User: A tyrosine in a short helical stretch of my target, a bacterial DUF985 domain-containing protein, sits among acidic residues. How does my minibinder meet it?

Target: MHTKASEYIKALNMQKHIEGGYYVETFRSQYSVPSENLTDRISGNRNLMTSIYFLLEGNDISKLHKVLGDEIWFFHDGSAAIIEIINPNGKLEKKILGTDVKLGQMPQISIPADTWFTAKIADDDSFVLIACTVAPGFEYDDFELANPEKLTREFPHLKEFILKST

Starting minibinder: GELLREDAVMLDDEELIEVAERLLAILEEGARSGRAEEAKRRAAEIAARYSNLQMMAVKFMKEPIEKIIASTRRLIARYRRR

Expert: That is the target's Y140, and the binder's third helix lies against it through M55 and M56. The fourth helix presents arginines to the target's E139, D141 and E144. All structures and binding effects here are computed estimates that only experiments could confirm.

User: What does R to K at binder position 78 do?

Expert: R78, in the fourth helix, rests against the target's L68, hydrogen-bonds to the backbone of D141, D142 and F143, and forms a salt bridge with E144. Predicted binding is essentially unchanged. Lysine keeps only the bond to the D141 backbone, so its positive charge may suffice near this acidic stretch. The starting design stays.

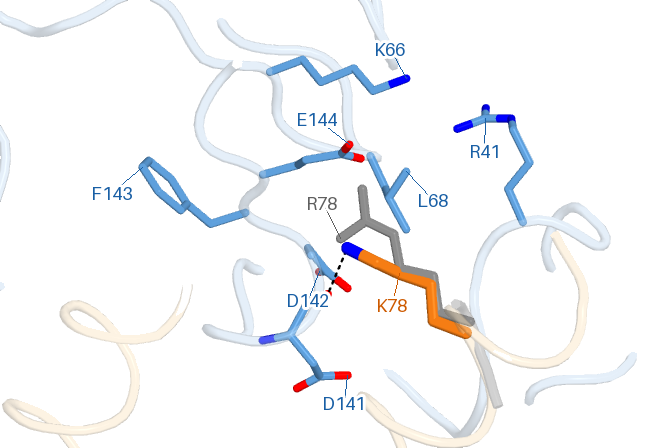
R to K at position 78, with the old side chain gray, the new one orange and target residues, including L68, D141 and E144, blue. The close-ups each come from a single predicted structure, whose polar contacts are dashed; the text goes by what most predictions agree on, which may be fewer bonds.

User: And R to I at position 82?

Expert: This terminal arginine pairs with the target's E144, though it also lies near the like-charged K150. The replacement is disfavored by the calculation. Isoleucine makes no lasting contact, and the interface rearranges, with some contacts to Y140 and D141 lost and others formed. Losing the salt bridge probably contributes.

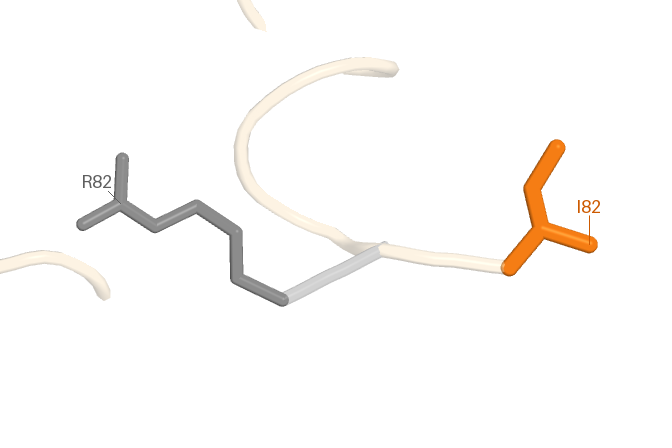
R to I at position 82, with the old binder overlaid on the new pose.

User: What about M to Y at position 10?

Expert: M10, in a binder loop, lies against the target's N147. The modelled interaction gets weaker. The variant cannot be placed reliably, so it is only a guess that a rigid ring fits less well than flexible methionine.

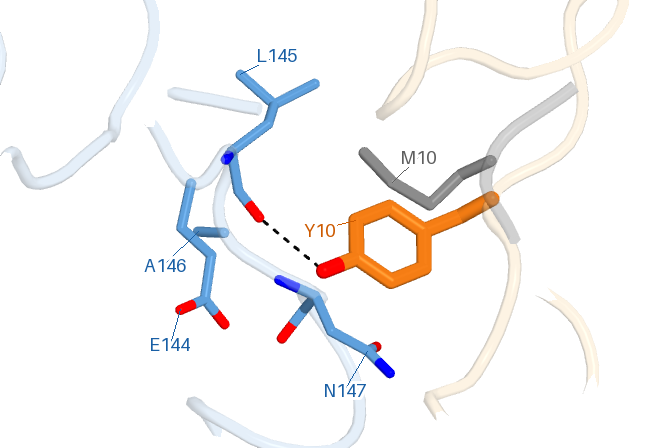
M to Y at position 10, beside target residues E144 to N147.

User: How does L to N at position 75 fare?

Expert: L75 packs against the target's D141 from the fourth helix. Asparagine is predicted to diminish binding. No dependable pose emerges, but a polar residue with low helix propensity could unsettle this segment.

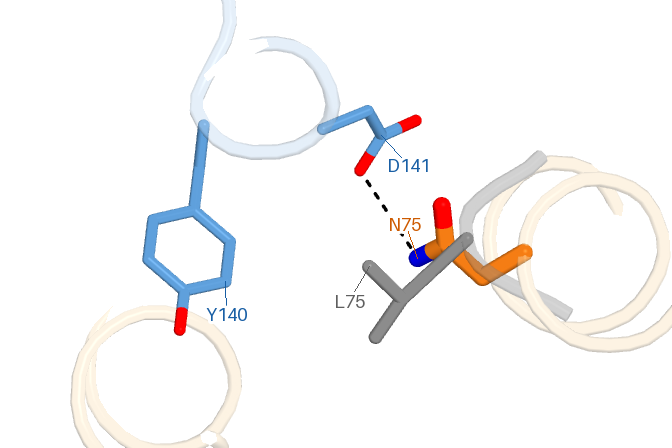
L to N at position 75, with the target's Y140 and D141.

User: D to Y at position 12?

Expert: The loop residue D12 only grazes the target's N147. This replacement is computed to be unfavorable. The binder's placement becomes uncertain, leaving no contacts to explain why.

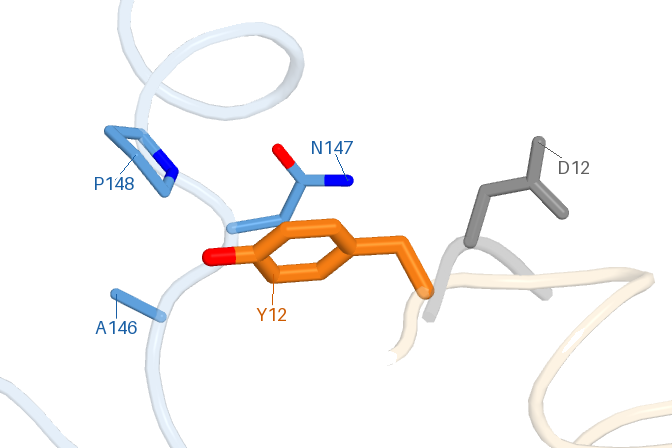
D to Y at position 12, near the target's A146, N147 and P148.

User: What happens with S to F at position 51?

Expert: S51 sits in a loop, just brushing the target's L145. Predicted binding is reduced. Phenylalanine might seem a natural partner for leucine, but the model settles on no trustworthy arrangement; perhaps the ring is hard to accommodate.

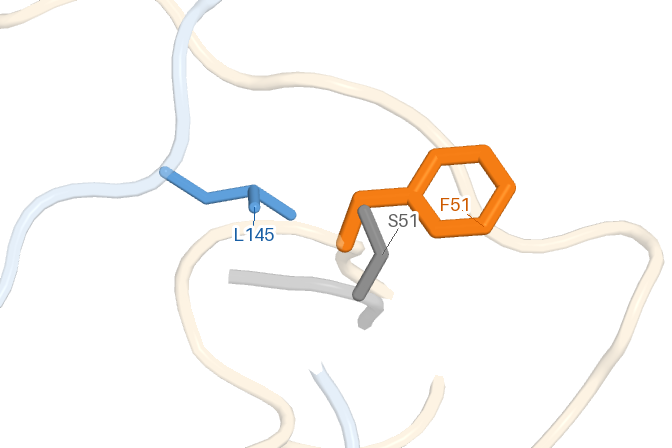
S to F at position 51, with the target's L145.

User: And R to Q at position 81?

Expert: R81, late in the fourth helix, hydrogen-bonds to the target's S43 and the backbone of D40. The calculation is indifferent to this replacement. Glutamine holds no steady contact, suggesting those bonds add little. The starting design remains the best design so far.

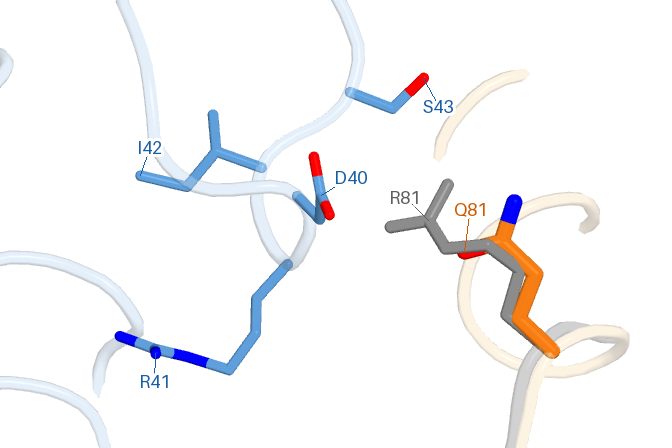
R to Q at position 81, alongside target residues D40 to S43.

User: What about S to M at position 51?

Expert: Again the starting point is serine's faint contact with the target's L145. The modelled interaction stays about the same. Methionine packs against L145, and the binder's L11 gains a backbone hydrogen bond to N147. A flexible chain apparently fits better than a ring, but the replacement is not kept.

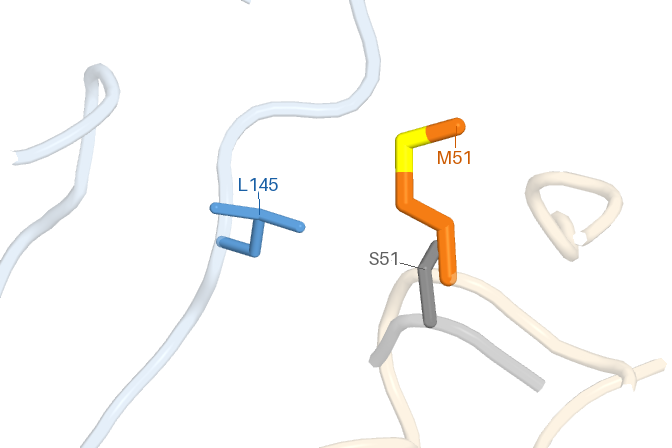
S to M at position 51, with the target's L145.

User: Y to D at position 79?

Expert: Y79, in the fourth helix, has only a glancing contact with the target's E144. The calculation disfavors aspartate. The pose is unreliable, though repulsion from E144 or poorer packing within the binder is plausible.

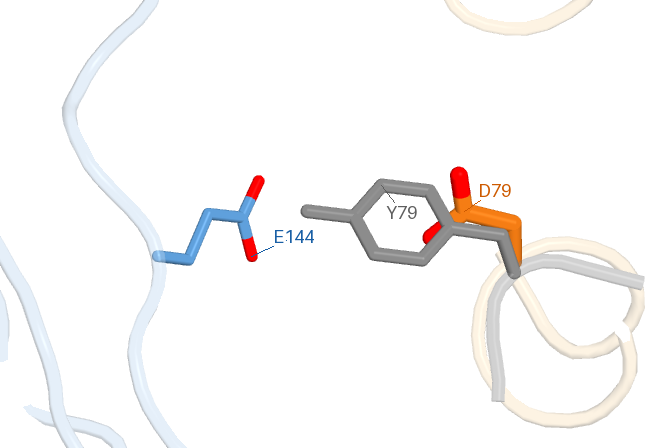
Y to D at position 79, with the target's E144.

User: How about L to W at position 11?

Expert: The loop residue L11 hardly reaches the target's N147. Predicted binding is sharply reduced, and no convincing pose is found. With so little direct contact to lose, tryptophan may be distorting the binder's own loop.

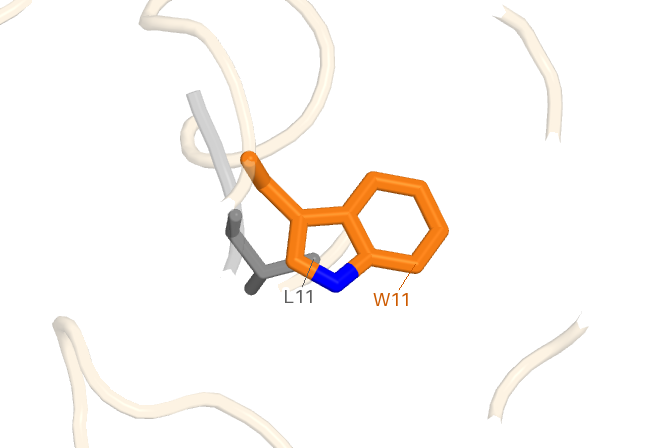
L to W at position 11, with no target residue close enough to draw.

User: What does I to G at position 68 do?

Expert: I68 is in the fourth helix and has no persistent contact with the target. The replacement is predicted to boost binding. Glycine makes no contact either, but the binder's V58 now packs against Y140, M56 reaches D141, and S71 hydrogen-bonds to D141. Removing the side chain may let the helices settle differently. This variant becomes the best design so far.

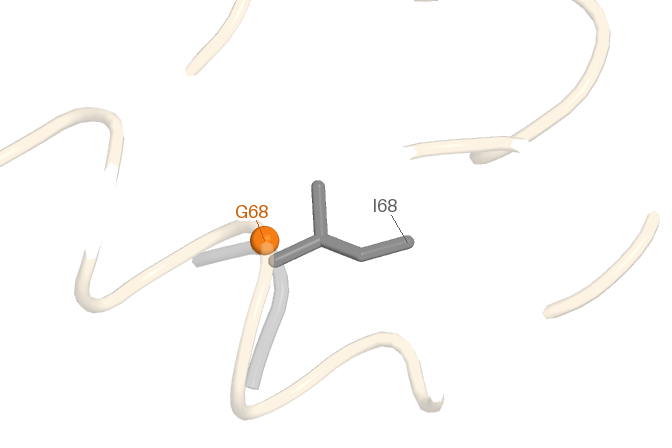
I to G at position 68, with no target residue close enough to draw.

User: On that background, K to L at position 59?

Expert: K59, in the third helix, forms a salt bridge with the target's E139 and lies against Y140. The modelled interaction gets much stronger. Leucine keeps the Y140 contact and gives up the salt bridge, while the binder's K67 comes near the like-charged R28. A nonpolar neighbor probably suits the ring better than a charged one. The best design so far now carries G68 and L59.

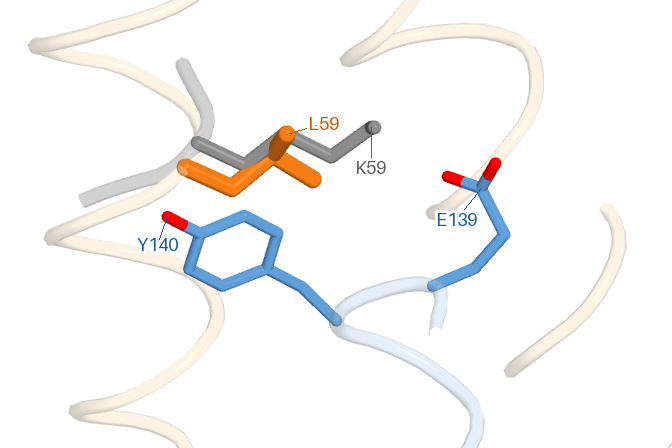
K to L at position 59, with the target's E139 and Y140.

User: And L to V at position 59?

Expert: L59 rests on the target's Y140. Valine is computed to be unfavorable. It still touches the ring, though the binder's M56 no longer does. Its branching next to the backbone may suit the helix poorly.

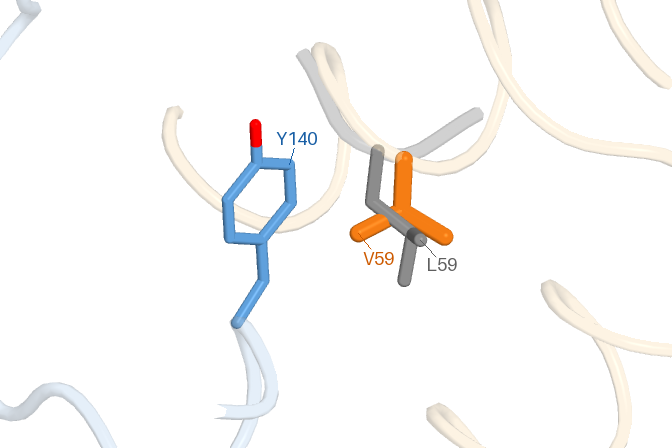
L to V at position 59, with the target's Y140.

User: What about R to L at position 78?

Expert: Here R78 contacts the target's L68, bonds to the backbone of D141 and D142, and pairs with E144, with the like-charged K66 nearby. The replacement is strongly disfavored by the calculation. Leucine packs against R41 and L68 but makes no polar bonds. Since lysine is tolerated in the starting design, a positive hydrogen-bond donor seems to be what matters.

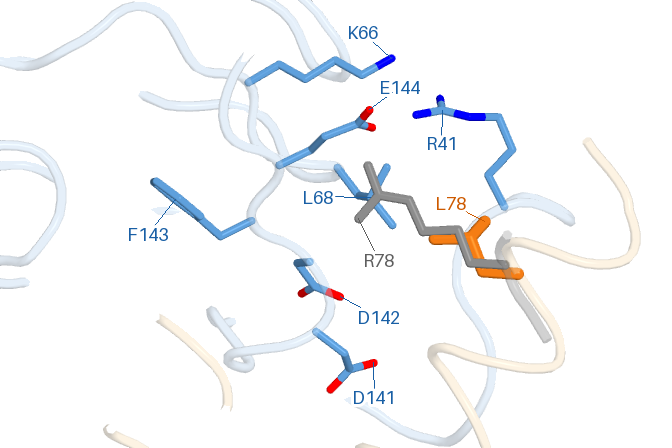
R to L at position 78, with target residues including R41, L68, D141 and E144.

User: L to Y at position 59?

Expert: This puts a ring where leucine meets the target's Y140. Predicted binding is reduced. Tyrosine also packs there, but the binder's V58 loses its packing on Y140 and S71 its packing on D141, while R82 approaches the like-charged K66. The larger side chain may crowd its neighbors.

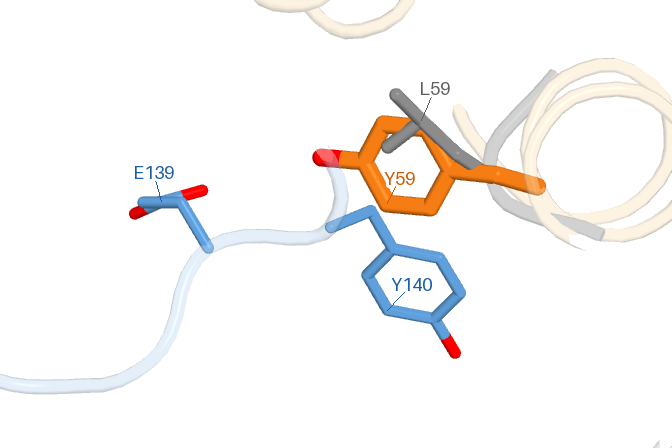
L to Y at position 59, with the target's E139 and Y140.

User: And L to A at position 59?

Expert: This trims the leucine lying against the target's Y140 to a methyl group. Predicted binding holds about level. Alanine still touches Y140, and the binder's E63 joins it, although near the like-charged E139. R81 loses its bond to D40, and M56 leaves Y140, so that same loss cannot alone explain the valine result. An uncharged, helix-friendly residue seems more important than leucine's size. L59 stays.

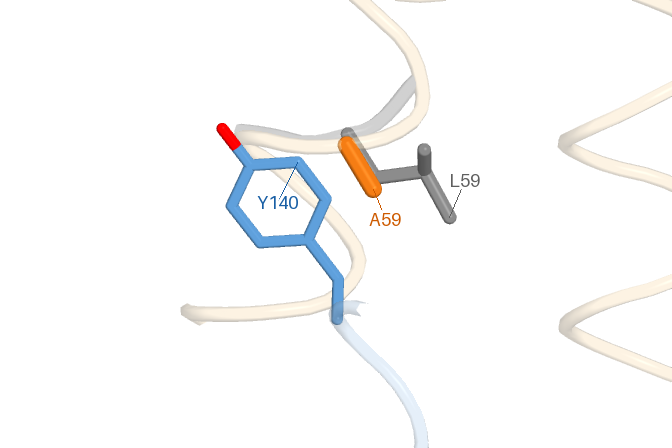
L to A at position 59, with the target's Y140.

User: Which design is best overall, and what does this target want?

Expert: The best combines I to G at position 68 with K to L at position 59. Its predicted binding is much improved over the start, and its interface is modelled with confidence.

Final minibinder: GELLREDAVMLDDEELIEVAERLLAILEEGARSGRAEEAKRRAAEIAARYSNLQMMAVLFMKEPIEKGIASTRRLIARYRRR

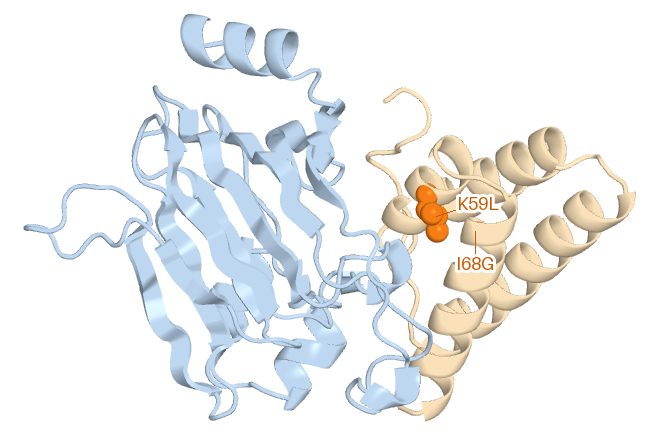
The whole final complex, with the target pale blue, the binder pale orange and side chains that differ from the start as orange spheres.

The predictions favor a nonpolar surface against the target's Y140, supplied by the binder's M55, M56, V58 and L59. At position 59 they prefer leucine or alanine to lysine, valine or tyrosine. Glycine is favored over isoleucine at 68, apparently through an indirect effect.

Along the target's acidic stretch from E139 to E144, they favor positive side chains: arginine or lysine at binder position 78 and arginine at 82. R74 also forms salt bridges there, though it is untested, while R81 appears replaceable. The calculations argue against asparagine in place of L75, aspartate at 79, nonpolar replacements at 78 and 82, and aromatic side chains at loop positions 10, 11, 12 and 51.